# Fitting a nanobody to an Enterococcus SnoaL-like protein

A histidine, able both to hydrogen-bond and to offer a ring for packing, sits among the strands that form this binding site. The target is a SnoaL-like domain-containing protein from Enterococcus, and the binder is a nanobody. All structures and outcomes here are computed, with no measured affinities behind them.

Target sequence: MIEKERARRIADEVVTYFLSHDCTDITSQMTFKEVGFTAKVCGPCPERPADLEHFIDMLNTPRDITLENYYVELLGGHQTIHEEKDYYLLGLMIDEATIVFEDDFLTVHLFRKTYGQGN

Starting nanobody: QVQLQESGGGSVQPGGSLTLSCAASGYTFEVYDMGWFRQAPGKENEGVAAISYDGSSTTYADSVKGRFTISRDNAKDTVYLRMNSLKPEDTAIYYCASLLELTLKTRFASYWGQGTQVTVSS

Modelled complex:
């Protein structure tokens, strides 16, 4: 239950990134596996987002398991992802991020590992 | 650092067989679809075969259907391409790639190997 709520908030923040760049034809897919979950958000983006390299860098911030409940509350409490710190918080919540922009099409793929011990 | 390392390329006569391997490291291999692509001299990169993350679905270019088989072993973080009944037109550099979707289109490829040469000649 908690992990599904975290997954929803993580995916919503990526959808918000698309919307903040006027990318409005969005497909969002979540898949839950034993190893963890993946989130894929994709769609046409007529212009390459000006902050895409920064977004990529922040999403590749090493995950921080120790304060995840705190990070989730910060992420979910904002109205929009317009502040640079929101990208960083998202990166702290995920293990792998892969972003491709080609042919005016943006794809964001996230993976978050499920630990057997729980948090 | 994500690394994809192809091996198994070489020279064979027409009608021969080769099996390519691609070893993955530095990421969680079992959550990504995988594909094989090739580029012949003077030609554009083309998709050859792709396999879903769990191995349950495959797709092939029409030019290789029935001759090539893609497979994966998630315990070894490895994807394979078994190539039978090779033709001179199969001569190319073959690349494995990590895919964000089960497709033969390059726009969904996120990580690429360095390539291995396959040459089919008499």
């Amino acid at each position: 239950m908690i992990e599904k709520e975290r997954a929803r908030r993580i995916a919503d923040e990526v959808v918000t990134y698309f919307l903040s760049h006027d990318c409005t034809d969005i497909t969002s897919q979540m898949t839950f596996k034993e190893v963890g979950f993946t989130a894929k958000v994709c769609g046409p983006c007529p212009e390459r987002p000006a902050d895409l390299e920064h977004f990529i860098d922040m999403l590749n911030t090493p995950r921080d398991i120790t304060l995840e409940n705190y990070y989730v509350e910060l992420l979910g409490g904002h109205q929009t992802i317009h502040e640079e710190k929101d990208y960083y918080l998202l990166g702290l919540m995920i293990d792998e991020a892969t972003i491709v922009f080609e042919d005016d099409f943006l794809t964001v793929h996230l993976f978050r590992k499920t630990y057997g011990q729980g948090n | 650092q994500v690394q994809l390392q192809e091996s198994g390329g070489g020279s064979v006569q027409p009608g021969g067989s080769l099996t390519l391997s691609c070893a993955a490291s530095g990421y969680t291999f079992e959550v990504y679809d995988m594909g094989w692509f090739r580029q012949a001299p003077g030609k554009e990169n083309e998709g050859v075969a792709a396999i879903s993350y769990d191995g349950s679905s495959t797709t092939y270019a029409d030019s290789v259907k029935g001759r090539f088989t893609i497979s994966r072993d998630n315990a070894k973080d490895t994807v394979y391409l078994r190539m039978n009944s090779l033709k001179p037109e199969d001569t190319a550099i073959y690349y494995c790639a990590s895919l964000l979707e089960l497709t033969l289109k390059t726009r969904f490829a996120s990580y690429w190997g360095q390539g291995t040469q396959v040459t089919v000649s008499s």

Numbering runs sequentially along each chain, without an antibody scheme. That histidine is the target's His109, and the binder's Tyr32 and Leu100 both rest against it. Each step modifies the current lead, initially the starting nanobody, and is compared with it.

## Tyr27 to Gln, Thr106 to Asn, Ser110 to Gly

This variant is expected to be a much weaker binder, and no reliable complex emerges. The original residues, Tyr27 in CDR1 and the others in CDR3, only graze the target. Contacts explain little, though glycine might loosen CDR3.

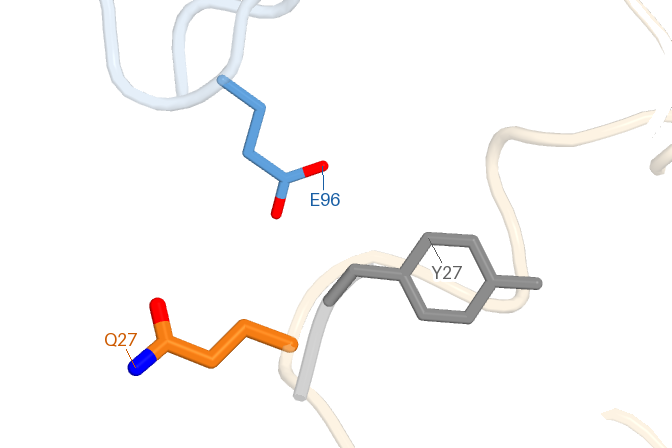
Tyr27 to Gln, overlaid on the earlier pose near target Glu96, with the old side chain gray, the new one orange and target residues blue. In every panel, a dashed line is a polar contact in that particular model; some don't hold up in repeat predictions, and the text doesn't count them.

## Val31 to Ile, Glu101 to Asp

The prediction is essentially unchanged, so the lead stays. In CDR1, Ile31 keeps valine's packing against target Thr38 and Phe111 and also reaches Lys33. In CDR3, the shorter Asp101 retains the salt bridge to target Lys40. Both replacements preserve the original chemistry.

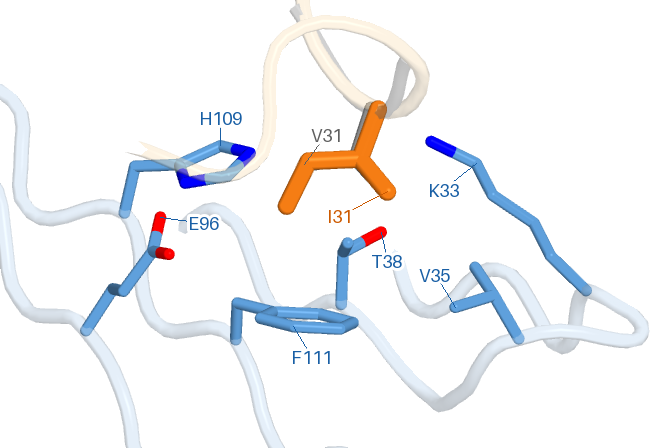
Val31 to Ile, with target Lys33, Thr38 and Phe111.

## Tyr27 to Asp, Leu100 to Ser, Arg107 to Thr

A large predicted loss follows, with no dependable pose. In the lead, CDR3's Leu100 covers target Thr98, Val100, Thr107 and His109, a patch that small, polar serine probably cannot fill. Arg107's packing on target Glu102 and Phe105 is also at stake, and Asp27 could bring negative charge near target Glu96.

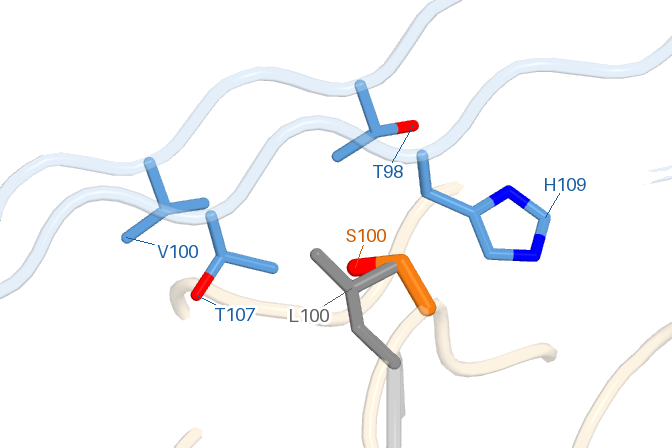
Leu100 to Ser, with target Thr98, Val100, Thr107 and His109.

## Leu100 to Phe, Phe108 to Tyr

The pair scores below the current lead. Phe100 reaches the same target residues as leucine, so its bulk finds no new partners. Further along CDR3, Phe108 had packed against target Phe105, whereas Tyr108 only brushes it. That looser aromatic contact may contribute.

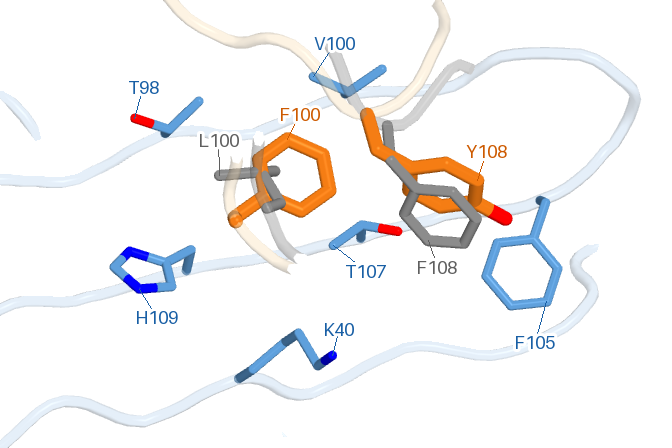
Leu100 to Phe and Phe108 to Tyr, with target Val100, Phe105 and His109.

## Val31 to Ile, Tyr53 to Glu, Phe108 to Arg

This design is predicted to bind more weakly. In CDR2, Glu53 turns tyrosine's packing on target Lys33 into a salt bridge, and Ile31 adds contact with target His109. However, Arg108 hardly reaches target Phe105, and the binder's Glu101 loses its bridge to Lys40. Those losses plausibly outweigh the additions.

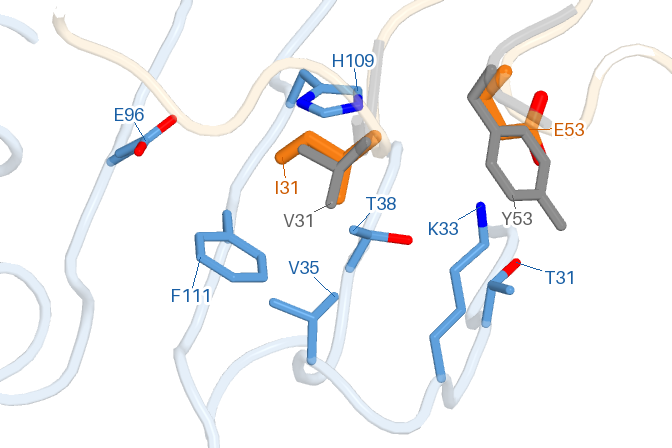
Val31 to Ile and Tyr53 to Glu, with target Lys33, Thr38 and His109.

## Thr28 to Gly, Tyr32 to Ser, Tyr111 to Phe

Predicted binding drops sharply, and the placement becomes uncertain. In the lead, CDR1's Thr28 and Tyr32 hydrogen-bond to target Glu96 and pack on Phe111 and His109 respectively, while CDR3's Tyr111 rests on target Thr98. Shrinking both CDR1 side chains probably removes too much support.

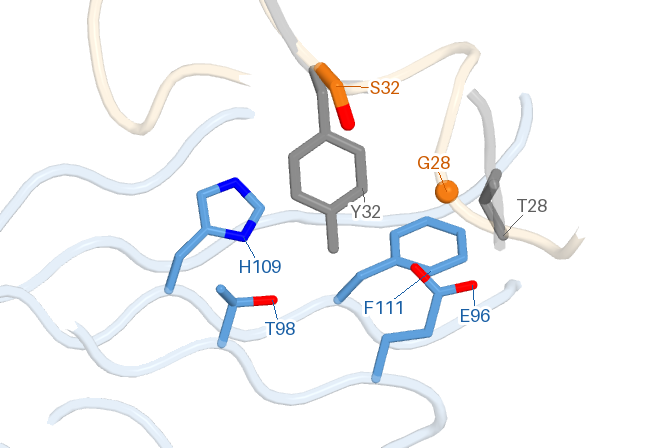
Tyr32 to Ser and Thr28 to Gly, overlaid on the earlier pose beside target Glu96, His109 and Phe111.

## Tyr27 to Thr, Tyr32 to His

The result is a predicted loss. Thr27 gains a hydrogen bond to target Glu96, but the binder's Thr28 loses one. His32 keeps tyrosine's bond to Glu96 yet no longer packs on target His109, suggesting that hydrogen bonding is only part of this position's job.

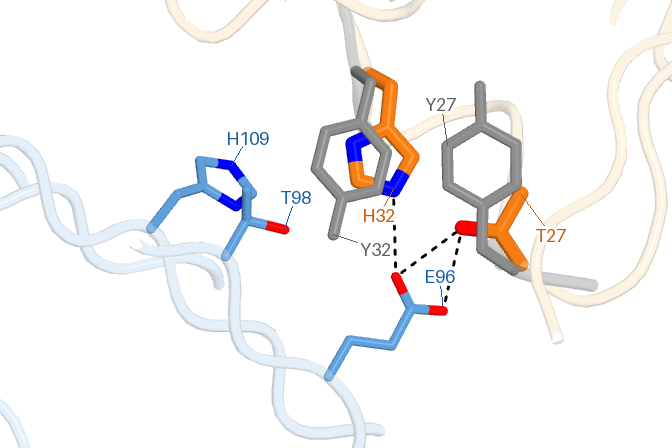
Tyr32 to His and Tyr27 to Thr, with target Glu96 and His109.

## Ser110 to Ala, Tyr111 to His

This variant scores above the current lead and replaces it. Like serine, Ala110 only skims target Thr98 and Val100, and His111 touches Thr98 less than tyrosine did. Meanwhile, the binder's Tyr32 switches its hydrogen bond from target Glu96 to Thr98. That shift may help, but the contacts offer no clear explanation.

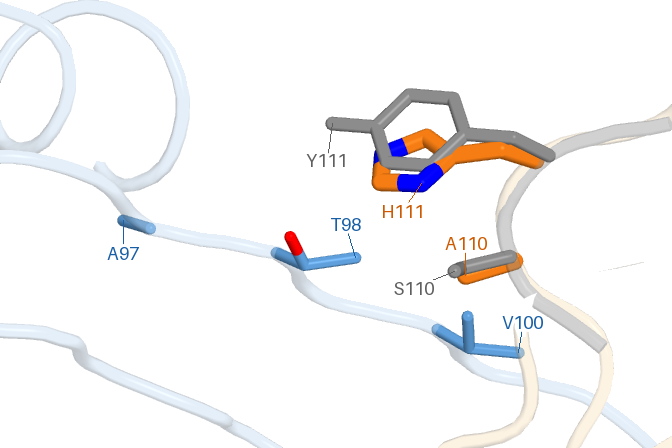
Ser110 to Ala and Tyr111 to His, with target Thr98 and Val100.

## Val31 to Gln, Ala110 to Tyr

Much weaker binding is predicted, without a trustworthy pose. Glutamine puts a polar amide where valine packed on target Thr38 and Phe111. Tyrosine adds a large ring where alanine lay lightly against target Thr98 and Val100. Either could spoil the fit.

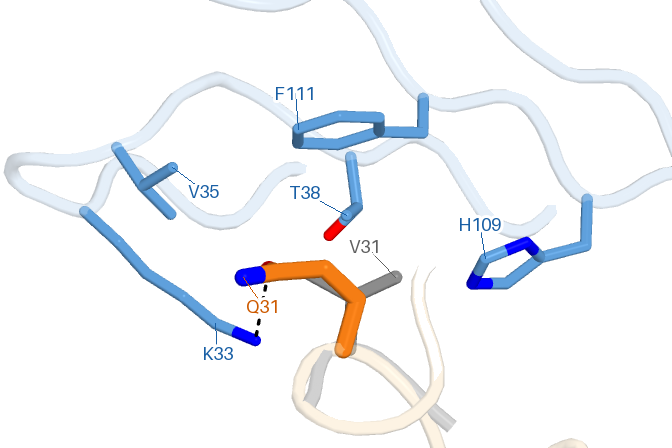
Val31 to Gln, with target Thr38 and Phe111.

## Tyr32 to Asn, Ala109 to Tyr

This combination is expected to be a weaker binder. Asn32 loses tyrosine's hydrogen bond to target Thr98 and most of its contact with His109, probably because it is too short. CDR3's Tyr109 offers little in return, grazing target Val100 just as alanine did.

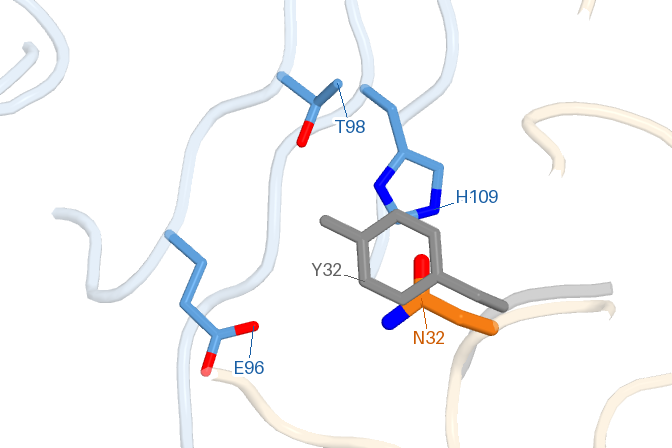
Tyr32 to Asn, with target Thr98 and His109.

## Val31 to Ser, Glu101 to His, Phe108 to Tyr

The variant scores far below the current lead and has no convincing placement. Serine offers less nonpolar surface to target Thr38 and Phe111, and histidine lacks the negative charge that paired with target Lys40. The ring facing target Phe105 changes too, so the causes cannot be separated.

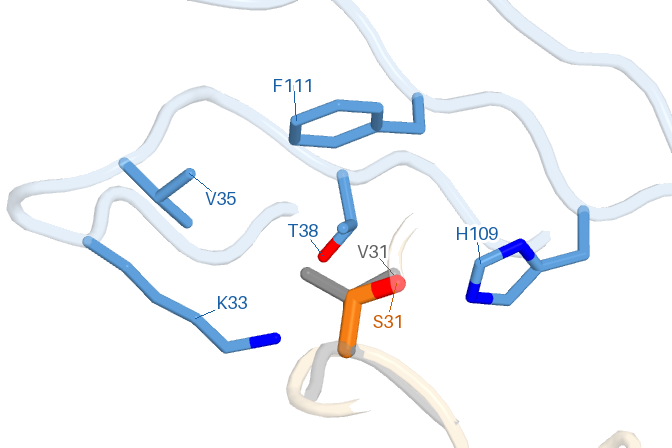
Val31 to Ser, overlaid on the earlier pose beside target Thr38 and Phe111.

## Tyr53 to Asp, Arg107 to Asn

The pair is predicted to bind more tightly and becomes the current lead. Asp53 replaces packing on target Lys33 with a salt bridge, and the binder's Glu30 gains a backbone hydrogen bond to that lysine. Asn107 gives up arginine's contact with target Phe105, keeps Glu102 and hydrogen-bonds to Asp103. Unlike in the Glu53 variant, the binder's Phe108 packing and Glu101 bridge survive, which may explain the difference.

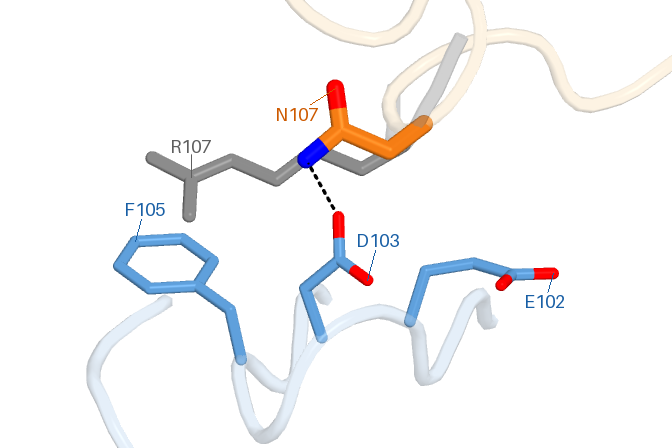
Arg107 to Asn, with target Glu102, Asp103 and Phe105.

## Leu99 to Thr, Lys105 to Asp, His111 to Tyr

These replacements bring a predicted gain, and all carry forward. The restored Tyr111 packs on target Thr98 and hydrogen-bonds to it, where histidine made only glancing contact. That is the visible improvement, although CDR3 positions 99 and 105, which make no lasting target contact before or after, could act through loop shape.

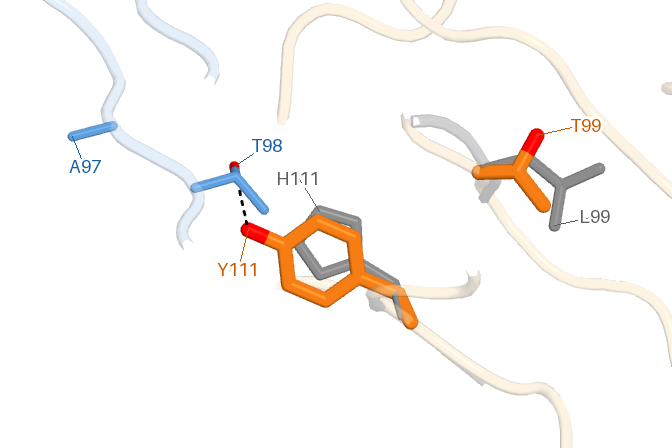
His111 to Tyr and Leu99 to Thr, with target Ala97 and Thr98.

## Glu101 to Asp, Asn107 to Asp

The design scores below the current lead. Asp107 loses asparagine's hydrogen bond and places negative charge beside target Glu102 and Asp103, where repulsion is likely. Asp101 now scarcely reaches target Lys40. It held that bridge earlier, so its adequacy seems to depend on the surrounding loop.

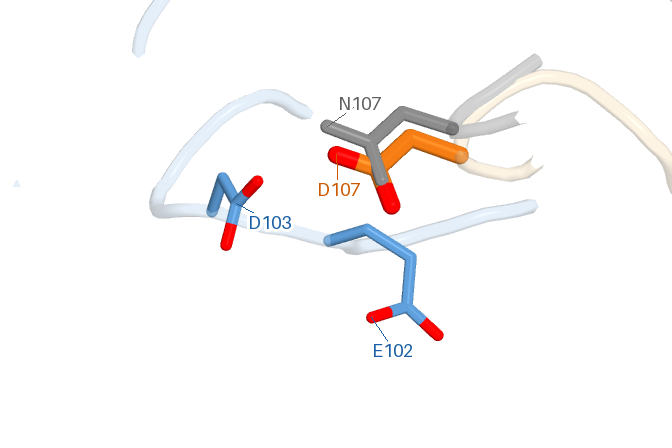
Asn107 to Asp, with target Glu102 and Asp103.

## Asp33 to Gly, Leu100 to Gly

The predicted loss is large. Gly100 gives up leucine's packing across target Thr98, Val100, Thr107 and His109, along with a backbone hydrogen bond to Lys40. The binder's Tyr32 and Tyr111 also lose their bonds to Thr98, suggesting that leucine supports its neighbors. CDR1 position 33 has no steady target contact either way, though glycine there could add flexibility.

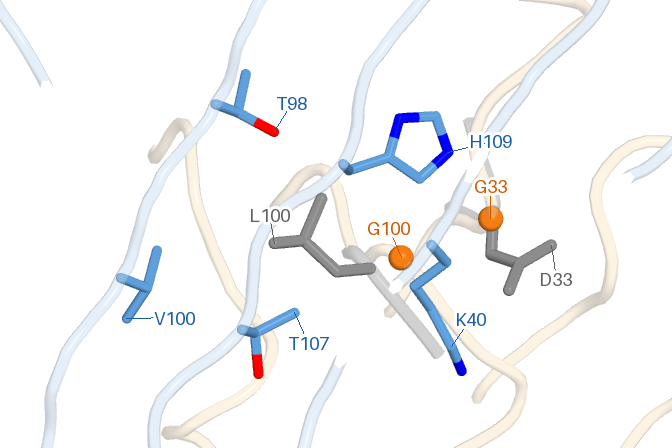
Leu100 to Gly and Asp33 to Gly, with target Lys40, Thr98, Val100 and His109.

## Tyr32 to Leu, Asp53 to Gly

This variant is expected to be a far weaker binder, and its pose is unresolved. Leucine lacks the hydroxyl that bonded to target Thr98 and the ring that lay against His109. Glycine cannot form aspartate's salt bridge with target Lys33. Both changes may matter.

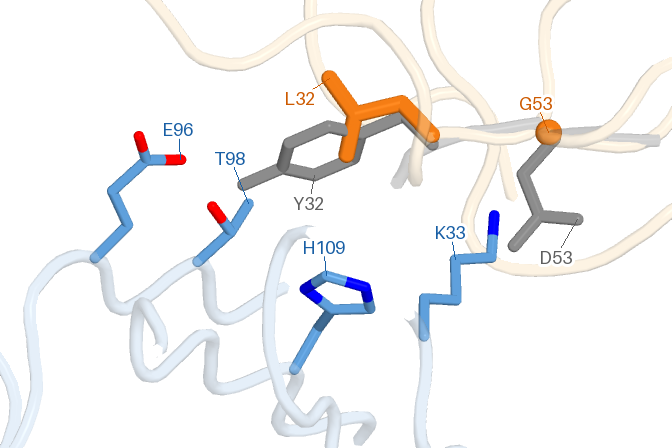
Tyr32 to Leu and Asp53 to Gly, overlaid on the earlier pose beside target Lys33, Thr98 and His109.

## Thr28 to Trp, Phe108 to Tyr

The model predicts weaker binding. Trp28 keeps the backbone hydrogen bond to target Glu96 and the packing on Phe111, and extends to Lys113, but sacrifices threonine's side-chain bond to Glu96. The binder's Glu30 also loses its backbone bond to target Lys33. Tyr108 still packs on target Phe105.

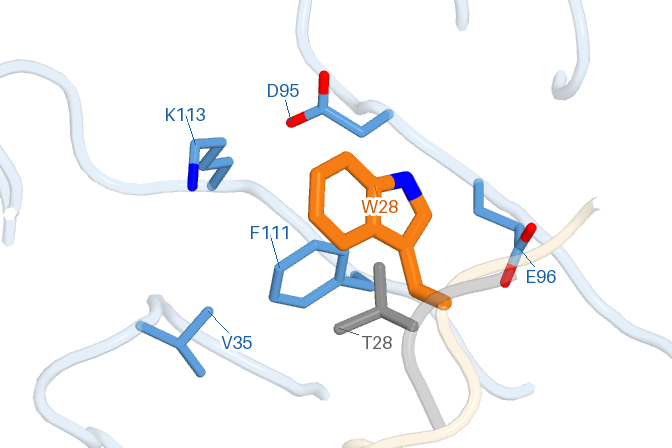
Thr28 to Trp, with target Glu96, Phe111 and Lys113.

## Thr28 to Tyr, Phe108 to Tyr

This pair scores below the current lead. Tyr28 packs on target Asp95, Glu96 and Phe111, but the same hydrogen bonds disappear as with tryptophan. Extra surface seemingly fails to compensate, although Tyr108, still against target Phe105, appears in both variants and could share the cost.

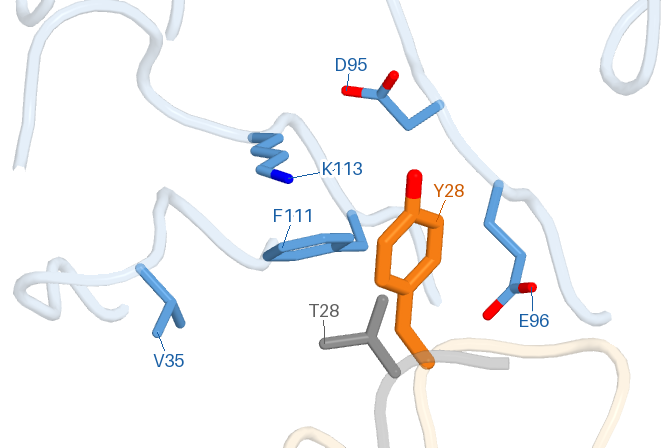
Thr28 to Tyr, with target Asp95, Glu96 and Phe111.

## The resulting nanobody

The best design carries Tyr53 to Asp, Leu99 to Thr, Lys105 to Asp, Arg107 to Asn and Ser110 to Ala, with position 111 back to tyrosine. It is predicted to bind much more tightly than the start, through a confidently modelled interface.

Final sequence: QVQLQESGGGSVQPGGSLTLSCAASGYTFEVYDMGWFRQAPGKENEGVAAISDDGSSTTYADSVKGRFTISRDNAKDTVYLRMNSLKPEDTAIYYCASTLELTLDTNFAAYWGQGTQVTVSS

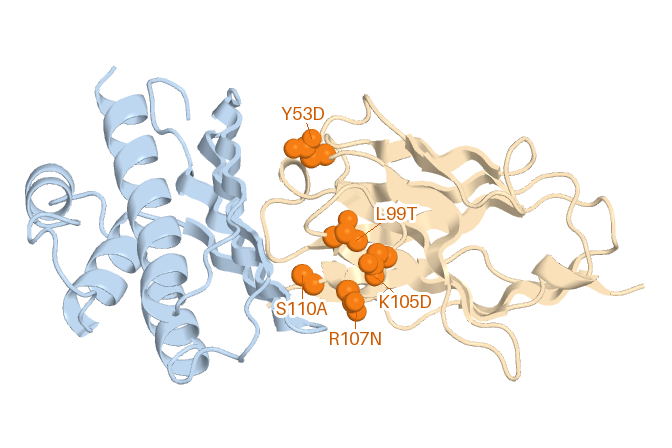
The whole final complex, with the target pale blue, the binder pale orange and side chains that differ from the start as orange spheres.

## What this target wants

Every step combines replacements, so individual preferences remain inferences. At the center, the predictions favor leucine at binder position 100, covering the target's strands, and tyrosines at 32 and 111 that both pack on and hydrogen-bond to target Thr98. Nearby, they favor compact threonine at binder position 28 for target Glu96, valine or isoleucine at 31 for Thr38 and Phe111, and phenylalanine at 108 for Phe105.

Around this core, the favored binder has Asp53 facing target Lys33, Glu101 facing Lys40, and neutral Asn107 beside the acidic Glu102 and Asp103. The predictions argue against shrinking binder positions 32 or 100, making 31 polar, adding bulky rings at 28, or putting negative charge at 107.